The target is a putative pre-16S rRNA nuclease from Betaproteobacteria.

Target sequence: MAPKSNATVLAFDFGTHRIGVAVGNSLIRFAQPLVTIAGDSDTTTLAAIAALVNEWQPQQLVVGLPLHADGTPHAMTAKARDFARELGTRFGLPVALVDERWTTEVAQDHLNRERGGRQGREHRDEIAAQLILQAYFDDEQRDAGAS

Starting minibinder sequence: QSYSEQVRELLEAMRKNPKKMGADIAEEAGYDEEDLEELLEKGEFESEEEREAFELFVLVAKRLMRRRRAERARRSR

Predicted structure:
Amino acid sequence: MAPKSNATVLAFDFGTHRIGVAVGNSLIRFAQPLVTIAGDSDTTTLAAIAALVNEWQPQQLVVGLPLHADGTPHAMTAKARDFARELGTRFGLPVALVDERWTTEVAQDHLNRERGGRQGREHRDEIAAQLILQAYFDDEQRDAGAS
Amino acid sequence: QSYSEQVRELLEAMRKNPKKMGADIAEEAGYDEEDLEELLEKGEFESEEEREAFELFVLVAKRLMRRRRAERARRSR
Repeated sequence: MAPKSNATVLAFDFGTHRIGVAVGNSLIRFAQPLVTIAGDSDTTTLAAIAALVNEWQPQQLVVGLPLHADGTPHAMTAKARDFARELGTRFGLPVALVDERWTTEVAQDHLNRERGGRQGREHRDEIAAQLILQAYFDDEQRDAGAS
Repeated sequence: QSYSEQVRELLEAMRKNPKKMGADIAEEAGYDEEDLEELLEKGEFESEEEREAFELFVLVAKRLMRRRRAERARRSR
């Protein structure tokens, strides 16, 4: 099946303490930082994500997959895969995994060019999620079944 | 410049700058939150899909503009 040309997508930069979230639209293929979720518990984290899913009505979810530069698994790789699986089960939505060998430092560098300084560091996780979502859009042709 | 022309220019800017924050695109073009609402309400769109994409842009831009305003008020008086 061909993916829809106009879908709202939520993307997640998973972390054990904070989860960055971005939102985008596949028609114009832009990605925007949205919010950082501070997760004290699985229940609180899932409730915050459920609120975002309800608000934005996405048709596709995306989770960054942390890997070492050479593509081998990172310590967080299994946790990110588990998180993606939980999202798919919980919300009944397709979830794509996206290689995020870009680091938080890369996101900070992009933000320093755009915003500068301390304010940029406060939004770093959302920017990382934005970059994950943009990578998803760049790969969309190769992953035609995901939407 | 008509509302529809303004919408087209913003959509083009988003397409050309996919990693740029929507709030920055809007502010650099001279739009505040109320202007963006007016564009969404009164602009003409080529399709419902295009309108939905623009609506997402407006909602995200407004959200960030509000957050920045709140952060400034808390931090610097």

All structures here are predictions, and every outcome is computed from the modelled interface rather than measured.

## Step 1: R67H

R67H gives a far poorer predicted binder than the starting design. On binder helix 4, R67 forms a salt bridge with target E126 and lies against target H123, hydrogen bonding to it. Histidine is shorter and mostly uncharged, so it probably cannot replace that reach and charge. The variant has no reliable placement on the target to confirm this, and R67 stays.

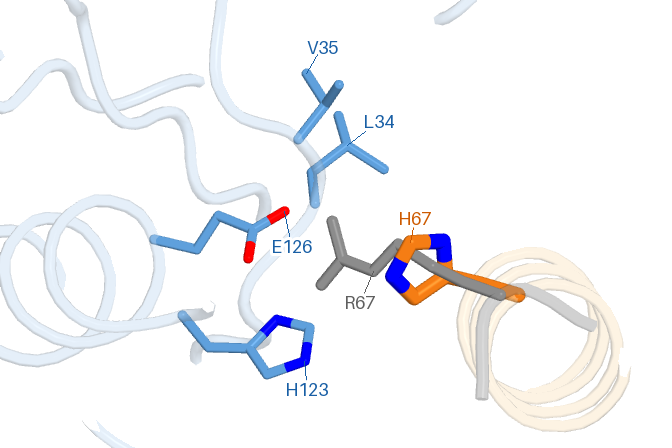
R67H near target L34, V35, H123 and E126, with the old side chain in gray, the new one in orange and target residues in blue. Only one of the repeated predictions is pictured each time, with dashes for its possible hydrogen bonds; a bond that most other predictions lack is treated as absent in the text.

## Step 2: E71Y/R75L

With E71Y/R75L, the design ranks lower, and both helix 4 swaps are dropped. Tyrosine replaces an acid that sits close to the similarly charged target E122, and rests against that residue. However, R75 forms a salt bridge with E122, whereas leucine finds no lasting partner. That loss may outweigh the relief from repulsion, although neither swap is tested alone and contacts also shift elsewhere.

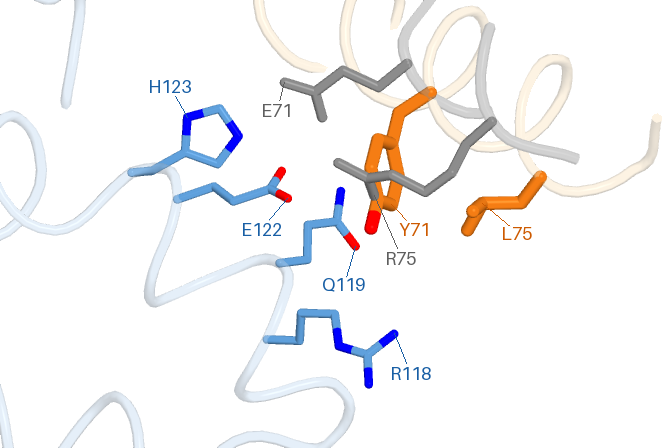
E71Y/R75L with target R118, Q119, E122 and H123.

## Step 3: G22H/A53Y

The predicted effect of G22H/A53Y is strongly negative, so neither swap is kept. Binder G22, in helix 2, makes a backbone hydrogen bond to target Q32, while A53, in helix 4, sits against target I28. Large rings may not fit where these small residues approach the target. The new complex is too uncertain to interpret, and either swap could be responsible.

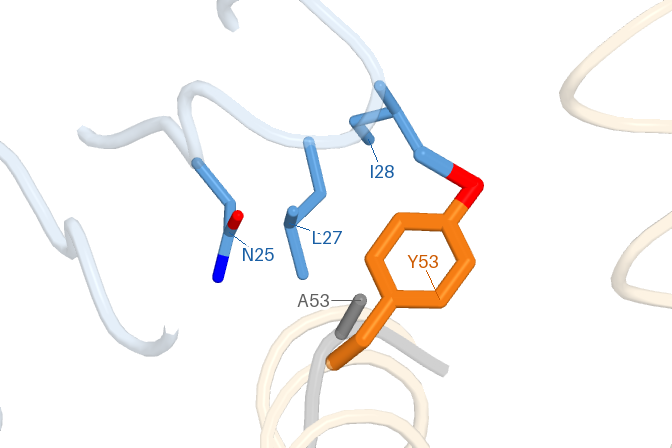
A53Y with target N25, L27 and I28.

## Step 4: V60D

V60D is predicted to be very damaging and is discarded. This helix 4 valine nestles against target Q32 and W56. The variant yields no dependable binding geometry, but a likely explanation is the cost of stripping water from a carboxylate to put it beside tryptophan, where valine offers a nonpolar surface.

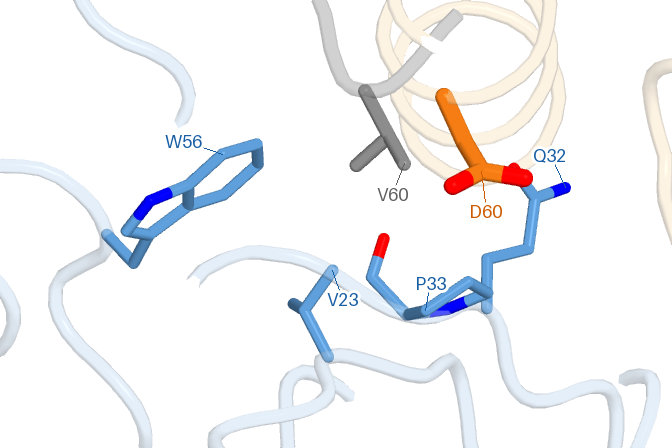
V60D among target V23, Q32, P33 and W56.

## Step 5: M14Y/M21S

Predicted affinity is lower with M14Y/M21S, leaving the start as the best design so far. In binder helix 1, M14 touches target I28 and F30. Tyrosine keeps F30 but trades I28 for target A31 and Q32, hydrogen bonding to the A31 backbone. At binder loop position 21, serine retains methionine's contact with target P33.

Elsewhere, binder R15 loses target I28, and binder E49 and E52 lose interactions with target N6. The new hydrogen bond may not repay these losses, though the two swaps cannot be judged separately.

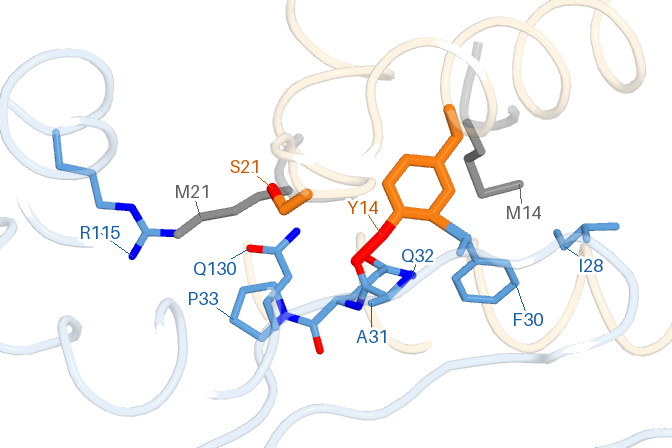
M14Y/M21S with target residues including I28, F30, A31, Q32 and P33.

## Step 6: E49S

E49S is predicted to be tolerated, but brings no clear gain and is not adopted. The helix 4 glutamate touches target N6 and makes a backbone hydrogen bond with it. Serine keeps the contact without the bond, while binder L11 picks up target I28. A long acidic side chain seems unnecessary here.

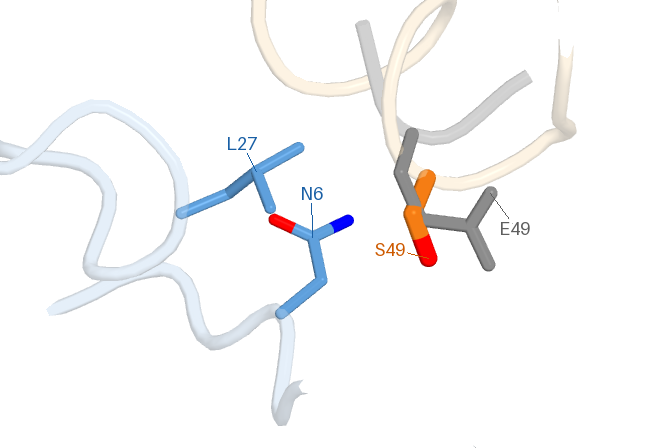
E49S beside target N6 and L27.

## Step 7: L59K

L59K makes a better predicted binder and is carried forward. Leucine at this helix 4 position leans on target W56. Lysine preserves that contact and adds a hydrogen bond to the backbone of target E55, and binder K19 also comes to touch target H110. The site plausibly suits a residue that can cover the tryptophan while presenting a polar end near its acidic neighbor.

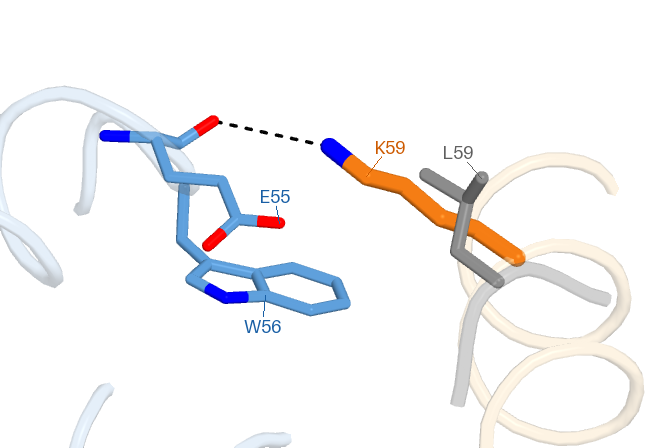
L59K beside target E55 and W56.

## Step 8: M21W

Adding M21W leaves the rank about level with the L59K design, so methionine stays. The binder's loop methionine contacts target P33. Tryptophan also reaches target R115, Q119, H123 and I127 and hydrogen bonds to Q130. The contacts do not explain why this broader footprint earns nothing.

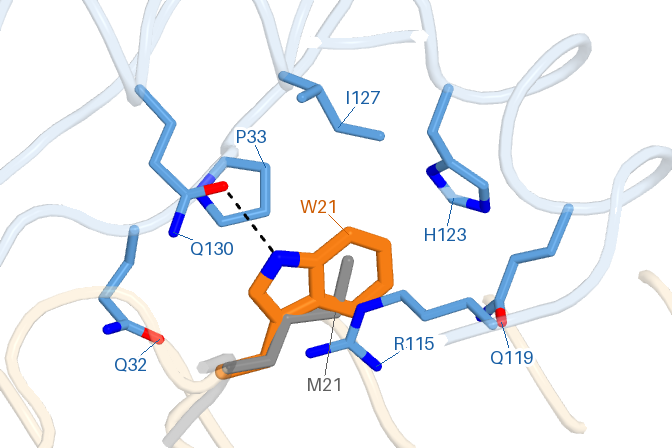
M21W with target Q32, P33, R115, Q119, H123, I127 and Q130.

## Step 9: L64Q

L64Q is predicted to be advantageous and joins L59K in the best design so far. The helix 4 leucine only grazes target P33, whereas glutamine hydrogen bonds to target Q32. The gain probably comes from replacing an underused hydrophobic group with an amide that has a polar partner within reach.

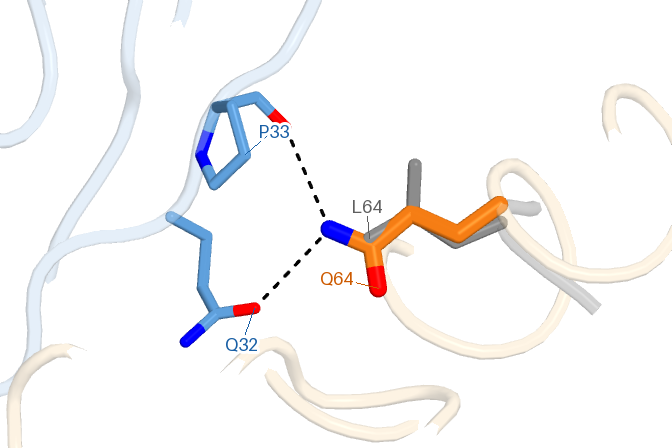
L64Q next to target Q32 and P33.

## Step 10: R15M

Predicted affinity is essentially unchanged by R15M, which is not kept. Both residues lie against target I28 from binder helix 1, suggesting that this contact relies on the nonpolar length of the side chain more than on arginine's charge.

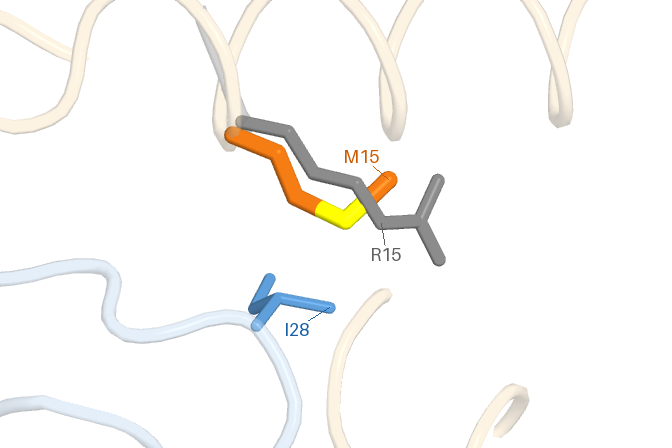
R15M next to target I28.

## Step 11: R15M/K59N

R15M/K59N ranks about the same as the best design so far and is set aside. Binder M15 again meets target I28. Asparagine at binder position 59 keeps target W56 but gives up lysine's contact with target E55, including the bond to its backbone. Since R15M is neutral alone, that bond looks dispensable, and lysine's advantage over leucine may have more to do with polarity in general.

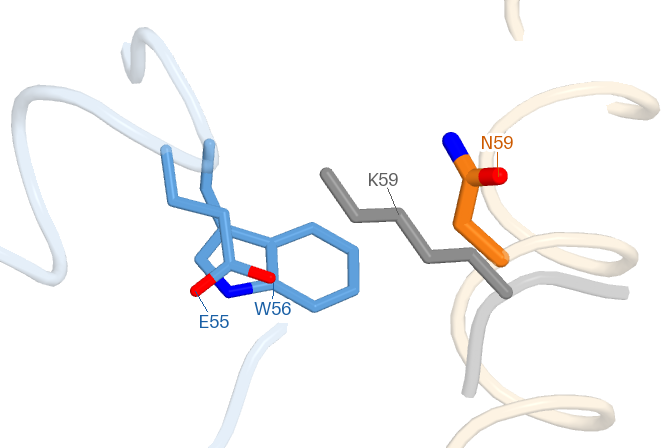
K59N with target E55 and W56.

## Step 12: F57Y

The predicted effect of F57Y is neutral, and the swap is not retained. Phenylalanine on binder helix 4 just brushes target F30, while tyrosine makes fuller contact with it. Closer aromatic packing apparently offers little here.

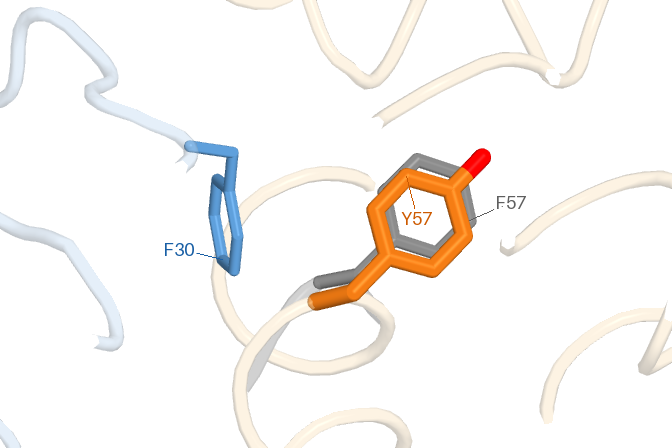
F57Y beside target F30.

## Step 13: K19R

K19R gives a comparable predicted binder and is not taken up. In the binder loop, K19 makes a backbone hydrogen bond to target Q130 and rests against L131 and Q134. Arginine only skims target V106, H110, Q130 and L131. Loosening these contacts has no clear cost, so they probably contribute little overall.

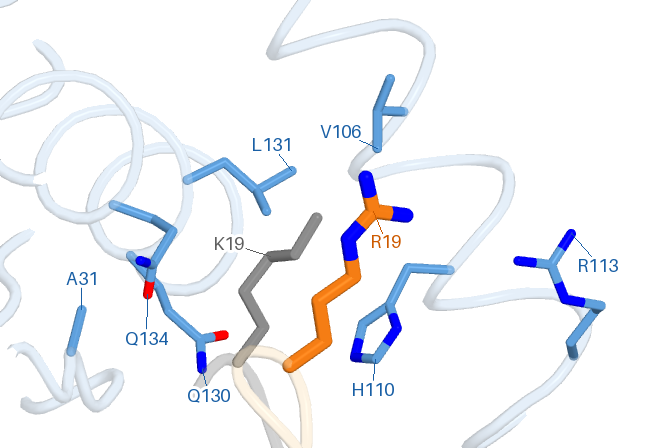
K19R with target residues including V106, H110, Q130, L131 and Q134.

## Step 14: M21Q

M21Q is predicted to be tolerated without benefit, so M21 remains. Glutamine touches target P33 just as methionine does. Together with the tryptophan result, this suggests a loop position that accepts quite different sizes and polarities.

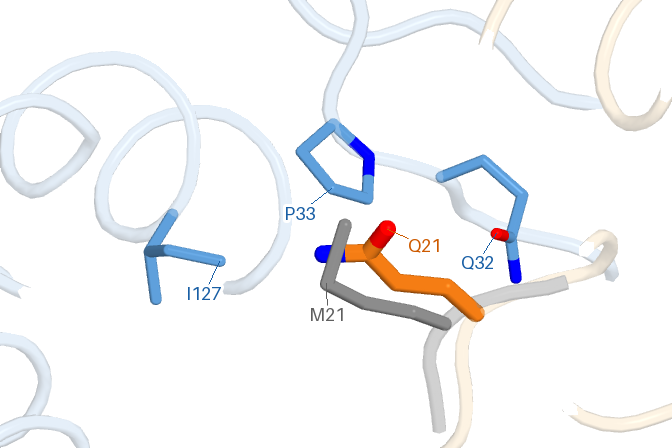
M21Q near target Q32, P33 and I127.

## Step 15: E52H

The rank hardly moves with E52H, and glutamate is retained. Histidine preserves the hydrogen bond from binder helix 4 to target N6 and also lies against that residue. A neutral amide can pair with either side chain, which may be why the negative charge is optional.

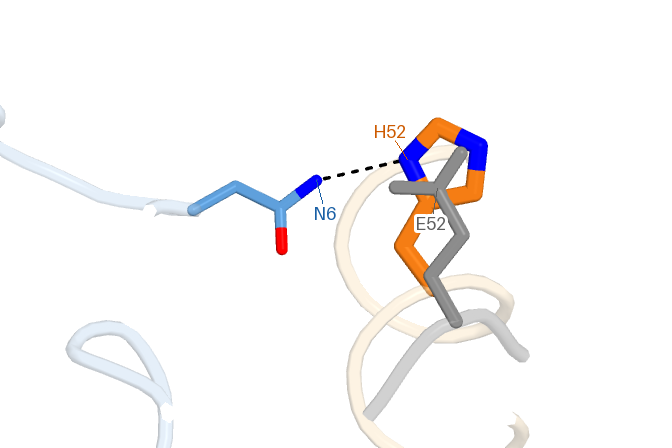
E52H beside target N6.

## Step 16: K19G/F57N

Predicted affinity is higher with K19G/F57N, and both swaps are kept. Glycine gives up the loop lysine's hydrogen bond and packing, remaining in only faint contact with target H110 and Q130. Asparagine exchanges phenylalanine's marginal contact with target F30 for a hydrogen bond to target Q32.

Other contacts rearrange. The backbone hydrogen bond of binder K20 moves from target Q32 to Q130, binder I25 gains target F30, and binder A53 takes over target N25 from binder L56. Binder K59 loses its bond to the target E55 backbone. A more flexible loop and another polar partner for Q32 could both help, but neither swap is isolated.

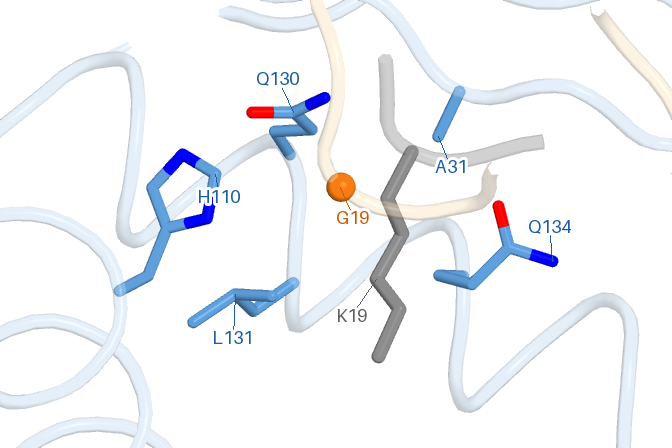
K19G with target A31, H110, Q130, L131 and Q134.

## The final design and what the target favors

The overall best design carries K19G/F57N/L59K/L64Q. It ranks far higher than the start, and its interface is predicted with confidence.

Final sequence: QSYSEQVRELLEAMRKNPGKMGADIAEEAGYDEEDLEELLEKGEFESEEEREAFELNVKVAKRQMRRRRAERARRSR

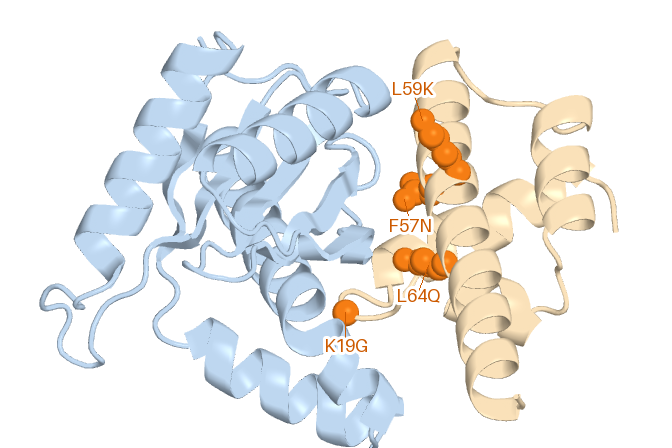
The whole final complex, with the target in pale blue, the binder in pale orange and side chains that differ from the start as orange spheres.

The predictions favor an interface carried mainly by binder helix 4, with a nonpolar center and polar residues around it. Binder A53, L56 and V60 cover a target surface that includes I28, Q32 and W56, while helix 1 adds contacts with target I28 and F30. Around that center, they favor glutamine at binder position 64 to pair with target Q32, lysine or asparagine at 59 beside target W56, and arginine at 67 to reach target H123 and E126. Binder G19 and N57 are favored as a pair.

The clearest things to avoid in the binder are aspartate at 60 and histidine at 67. Enlarging 22 and 53 together is also strongly disfavored, and E71Y/R75L and M14Y/M21S carry smaller penalties. Binder positions 15, 21, 49 and 52 accept the single swaps tried, but extra contact there does not by itself raise predicted affinity.